# Fitting a helical minibinder to a phage ABA sandwich domain

The starting design was a 72-residue minibinder that laid two helices against its target, a bacterial phage ABA sandwich domain-containing protein.

Target sequence: MENQTQKQKTRELDLYMAQKVLGNKTYNDKNGQPREMLESGQSRPLRSYSSDMGAAWEVVEKMGISILPVEQGWFALVGNAKGWESPADFINYLQTADFAHSGAAVGESAAATICIAAMKAIERRDSDNAETFLN

Starting binder: SSLSSSERAALVAKLVAEYTRRMLKVYQKQLDDIDPDEDEEDKEQKRALARVLFPIFLRFVAKWAARELAKN

Structure prediction before any mutation:
Amino acid sequence: MENQTQKQKTRELDLYMAQKVLGNKTYNDKNGQPREMLESGQSRPLRSYSSDMGAAWEVVEKMGISILPVEQGWFALVGNAKGWESPADFINYLQTADFAHSGAAVGESAAATICIAAMKAIERRDSDNAETFLN
Amino acid sequence: SSLSSSERAALVAKLVAEYTRRMLKVYQKQLDDIDPDEDEEDKEQKRALARVLFPIFLRFVAKWAARELAKN
């Protein structure tokens, strides 16, 4: 049973995935329940991206997220893990990227961790674009 | 290849040791770079992220080493 603050955070993350990752417009129906509009023009109830792995898989495919089980949870990373042919490649990636802000997350829920990694990647991209524009 | 299997095993062991040394430096640097003025929740998230990197690295090294040792 979720408290109201956790329920609000979950809904905000799901809306973020629909809007910022998938590009869907969102709105509330007459009963206050969130819906999203697909590119086809069809609508559906807002998917539970951060709690349902079927929904989270849309985020994985759209963002190119790698997922690994870790002790007591999951690790998710936005990026091209296919380019790592040796341990040196992995080490070099960690040394040259701001790992905490590059679209990586760890957490107990796979679906939530996927969504948090995606959100961090988009926030990093948006922050970088703002800095480039101002200079 | 011109390496004997014992020469290959020695080379792989040397590389594993070097990769492990470099990964330990990465881990320490990530901990050292945490801003002490951040909220405790944010700092703990960064520590948790850093702590999972080493098990991930070890899995990758083990798979990589097994492939290298299987080469002729």

The binder's helix 2 made most of the contacts. Its Leu49, Val52 and Ile56 lay against the target's strands around Phe75, while its Phe60 and Trp64 sat around target Pro87, where a loop runs into a helix. From the binder's helix 1, Tyr19, Arg22, Met23 and Val26 lined that target helix.

These structures were modelled, and each swap was judged by how its predicted interface looked, so nothing here was measured. Every trial was compared with the baseline, the best design up to that point.

## The outer face of helix 1

The first trial, R21E, reversed the charge of a binder arginine that had no lasting contact with the target. Predicted binding was unchanged, and Arg21 stayed. The glutamate found no partner either, which probably explains the indifference.

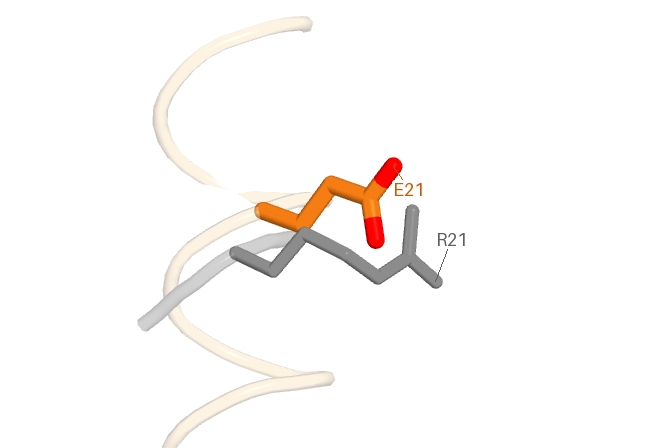
R21E, with the old side chain gray and the new one orange; target residues, blue in other close-ups, are too distant to be drawn. Dashes in these pictures mark polar contacts in a single prediction; the text counts only contacts that most of the models share.

## Helix 2, from the strands to the loop

L49Y put a tyrosine in place of a leucine that rested on target Phe75, Ala104 and Ala105. The variant ranked worse and was dropped. It could not be placed reliably on the target, so its contacts are unknown, but the ring may have been too bulky.

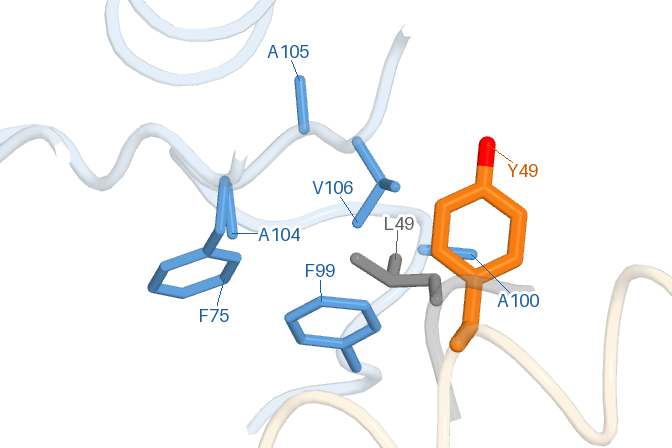
L49Y beside target Phe75, Phe99, Ala104, Ala105 and Val106.

One turn along, V52I added a carbon to a valine nestled among target Val70, Phe75 and Val106. Predicted binding was reduced, and the valine stayed. Again no trustworthy pose emerged, possibly because there was little spare room over the strands.

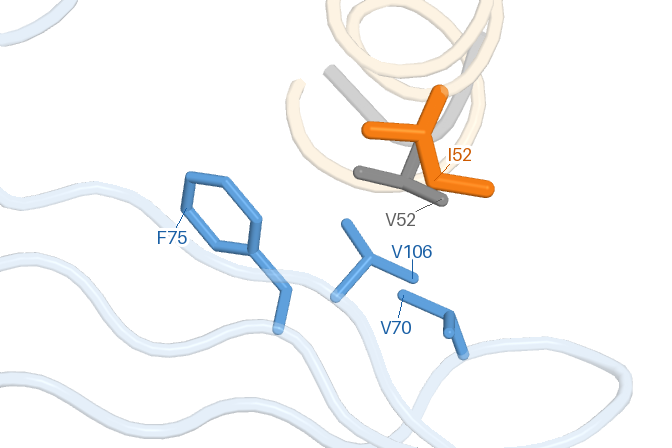
V52I with target Val70, Phe75 and Val106.

F60I replaced a ring that touched target Trp84, Ser86, Pro87 and Phe90. This swap was expected to enhance affinity and entered the baseline. Ile60 kept the same partners, so the contacts alone do not explain the gain, though a compact hydrophobic side chain may have fitted more easily.

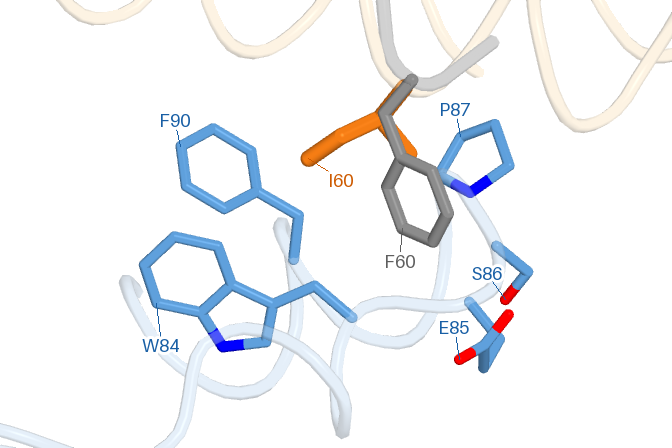
F60I against target Trp84, Ser86, Pro87 and Phe90.

L49F returned to binder Leu49, which now reached target Phe99 and Val106 as well as Phe75, Ala104 and Ala105. The result was a predicted loss, so the baseline stood. Phe49 met only target Phe75 and Ala104, and binder Val52 lost touch with Phe75. Since phenylalanine lacks tyrosine's hydroxyl, the ring itself was the likelier problem in both swaps.

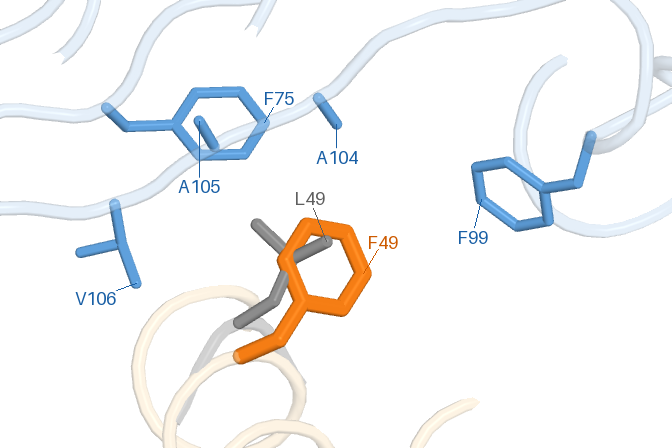
L49F near target Phe75, Phe99, Ala104, Ala105 and Val106.

## Helix 1 along the target's helix

Q30M exchanged a glutamine that only grazed target Leu94 and Phe99 for a more hydrophobic methionine. The ranking hardly moved, and the swap was left out. Met30 did settle against Phe99, but this peripheral contact apparently added little.

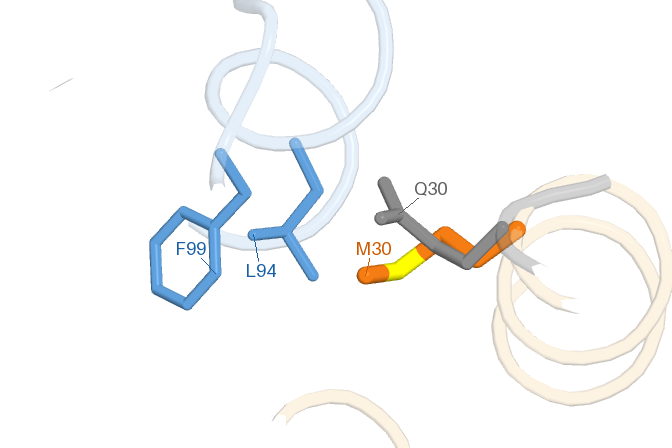
Q30M next to target Leu94 and Phe99.

Y19W enlarged a ring lying on target Pro87, Ala88 and Ile91. Predicted binding stayed level, so Tyr19 remained. The tryptophan covered the same residues, suggesting that either ring served. Elsewhere, binder Met23 picked up target Ile91, while binder Leu49 let go of target Val106.

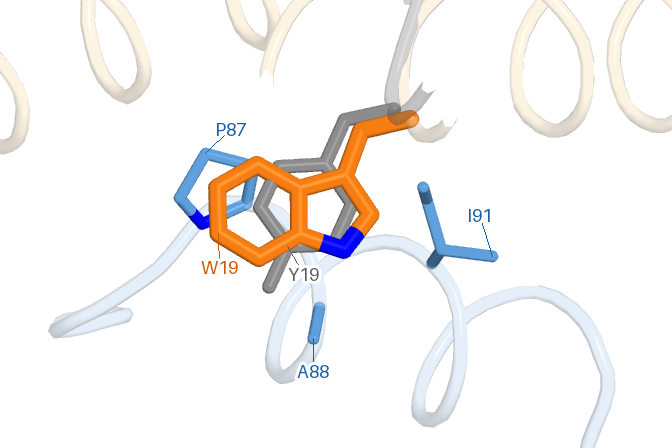
Y19W over target Pro87, Ala88 and Ile91.

## The hydrophobic middle of the interface

I56V trimmed an isoleucine surrounded by target Leu68, Val70, Phe75, Trp84 and Phe90. This was expected to reduce affinity and was not kept. Val56 no longer reached Val70 or Trp84, probably leaving the pocket underfilled, although binder Met23 again gained target Ile91.

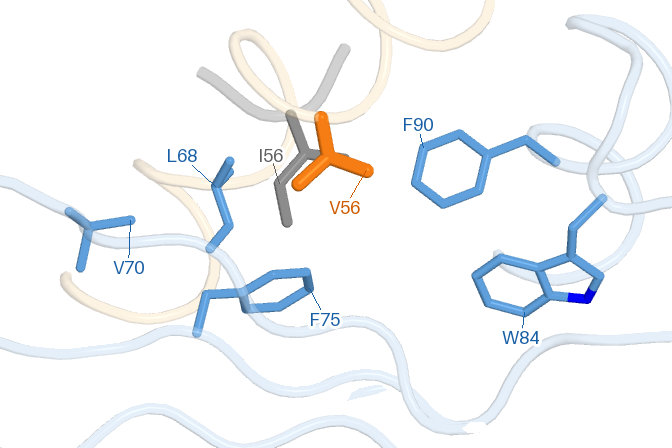
I56V among target Leu68, Val70, Phe75, Trp84 and Phe90.

L49V shortened the leucine that spanned target Phe75, Phe99 and the strand from Ala104 to Val106. Predicted binding improved, and Val49 joined Ile60 in the baseline. The valine kept that strand but gave up both phenylalanines. Meanwhile, binder Gln45 formed a hydrogen bond to the backbone of target Val106, and binder Met23 touched target Ile91. A smaller residue may have let the helix seat better, which would also fit the results with the two rings.

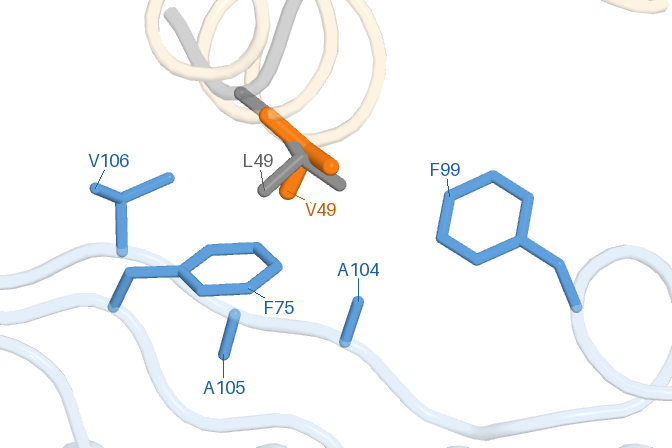
L49V with target Phe75, Phe99, Ala104, Ala105 and Val106.

I60S placed a small polar residue where isoleucine had touched target Trp84, Ser86, Pro87 and Phe90. It ranked worse, and Ile60 was retained. The serine offered a hydrogen bond to the Trp84 backbone, seemingly too little to repay the lost hydrophobic packing. Binder Met23, Gln30 and Trp64 also parted from target Ile91, Phe99 and Ser86, respectively.

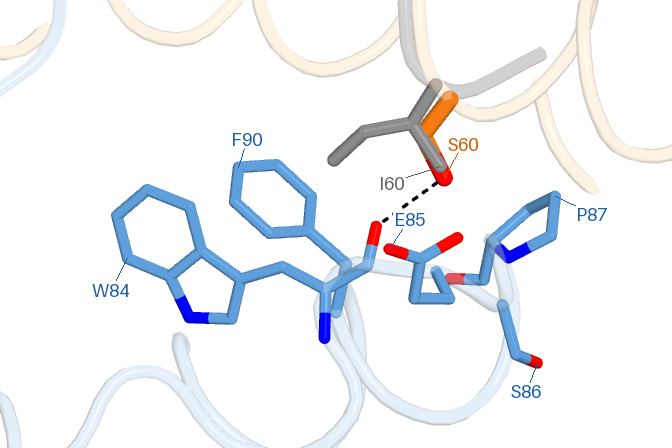
I60S beside target Trp84, Glu85, Ser86, Pro87 and Phe90.

M23R/L53M/I60E changed three hydrophobic binder residues together. Met23 had contacted target Phe90, Ile91 and Leu94, Leu53 had leaned on target Leu94, and Ile60 had occupied its site by target Trp84 and Pro87. A large predicted loss followed, and all three swaps were discarded. There was no dependable pose to inspect. Burying charges against a greasy surface is a plausible cause, but this trial cannot single out one swap.

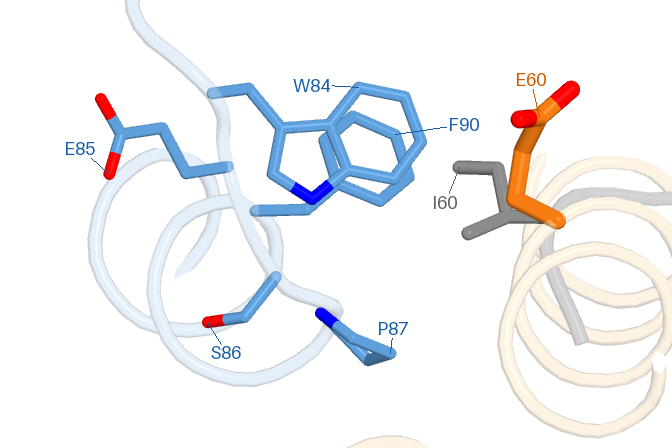
I60E, from the triple swap, near target Trp84, Glu85, Pro87 and Phe90.

V52A cut the valine facing target Val70, Phe75 and Val106 down to alanine. The design ranked better and became the baseline. Ala52 only brushed those residues, and binder Gln30 lost target Phe99, so added packing was not the explanation. Read alongside V52I, the result suggests that the helix needed clearance here.

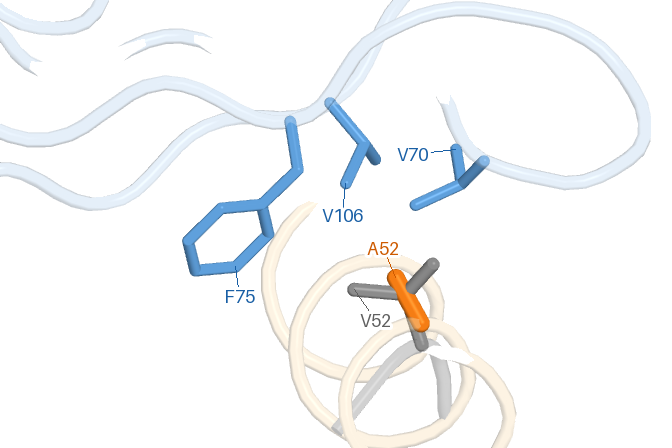
V52A facing target Val70, Phe75 and Val106.

Next came M23K/I56W/R59Y. Binder Met23 had been resting on target Phe90 and Leu94, and binder Ile56 on target Val70, Phe75, Trp84 and Phe90, while binder Arg59 hydrogen-bonded to the backbone of target Pro69. Predicted binding was sharply reduced, and the baseline held. Lys23 kept only Leu94, Tyr59 had no stable partner, and Trp56 met target Ser66, Leu68, Phe75 and Phe90. Binder Ala48 and Ala52 gained target Val106 and Phe75, respectively. The new charge, the bulk and the missing hydrogen bond could each have contributed.

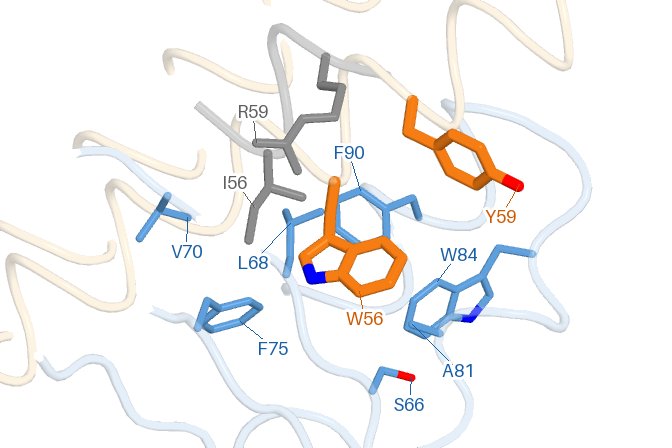
I56W and R59Y with target Ser66, Leu68, Val70, Phe75, Trp84 and Phe90.

I56W was then tried alone, replacing the isoleucine in that same pocket. It ranked worse and was set aside. The tryptophan spread over target Ser66, Ile67, Leu68, Phe75, Trp84 and Phe90. The two alanine contacts reappeared and binder Gln30 regained target Phe99, but binder Arg59 lost its hydrogen bond. Despite its reach, the ring probably overfilled the site. The triple's steeper fall suggests that M23K, R59Y or both had done further harm.

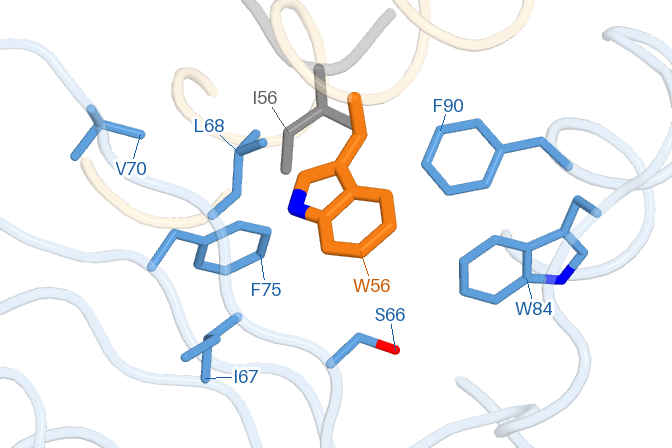
I56W among target Ser66, Ile67, Leu68, Val70, Phe75, Trp84 and Phe90.

## The rim around helix 2

W64V removed a broad ring lying across target Ser86 and Pro87. The swap was expected to reduce affinity greatly, so Trp64 stayed. Val64 touched only Pro87, and binder Arg67 lost a hydrogen bond to the backbone of target Glu85. Aromatic rings stack well on proline, and this one may have anchored the end of the helix.

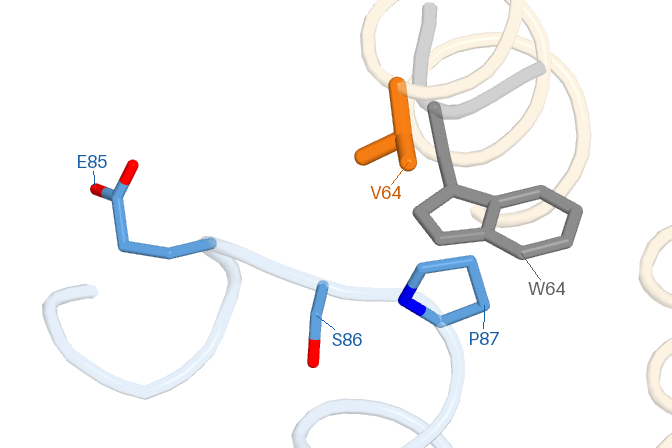
W64V by target Glu85, Ser86 and Pro87.

D42E/K46E/P55E introduced three glutamates. Binder Asp42 and Pro55 had lacked consistent partners, while binder Lys46 sat near the like charge of target Arg124. The combination brought a predicted gain and was kept. Glu42 formed a salt bridge with target Lys120, and Glu46 removed the pairing of positive charges without making a stable contact of its own. Glu55 lay against target Val70 and hydrogen-bonded to the backbone of target Glu71, despite that residue's negative charge.

Nearby, binder Ala48 took over target Val106 from binder Val49, and binder Ala52 settled on target Phe75. Better charge matching may have helped, as may losing a proline from within a helix, but no swap was tested separately.

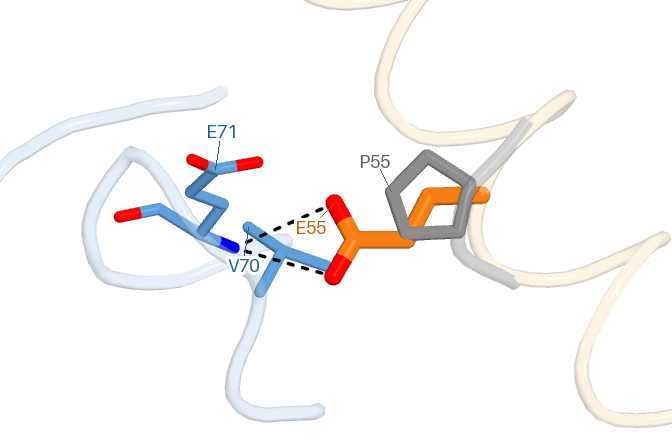
P55E, from the triple swap, beside target Val70 and Glu71.

## The interface as a whole

The best design carried D42E/K46E/L49V/V52A/P55E/F60I. It ranked far better than the start, and its interface was predicted with confidence.

Final binder: SSLSSSERAALVAKLVAEYTRRMLKVYQKQLDDIDPDEDEEEKEQERAVARALFEIFLRIVAKWAARELAKN

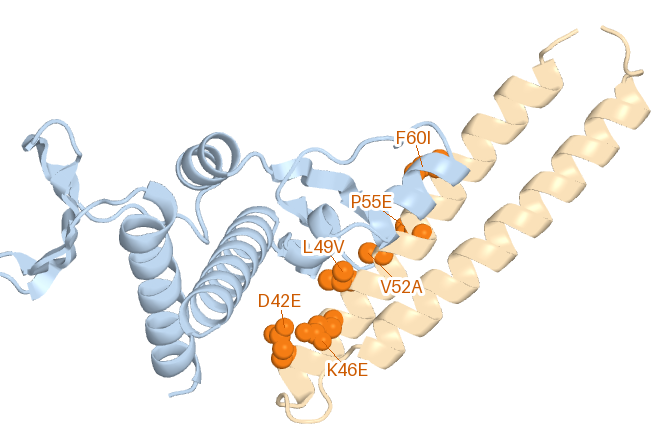
The final complex, with the target pale blue, the binder pale orange and side chains that differ from the start as orange spheres.

The predictions favored a hydrophobic face sized closely to the target. Over the strands, that meant small binder residues, valine at 49 and alanine at 52. Isoleucine did best of the residues tried at 56 and 60, and tryptophan far outranked valine at 64, over target Pro87. On helix 1, position 19 accepted tyrosine or tryptophan, while Met23 and Val26 supplied nonpolar cover for the target's helix.

Around that core, the favored design had glutamates at 42, 46 and 55, supported only as a group, and hydrogen bonds to the target's backbone from binder Gln45, Glu55, Arg59 and Arg67. The predictions argued against rings at 49, extra bulk at 52, a smaller or much larger residue at 56, and a small polar one at 60. Charges at 23 and 60 also looked risky, although they were tried only alongside other swaps.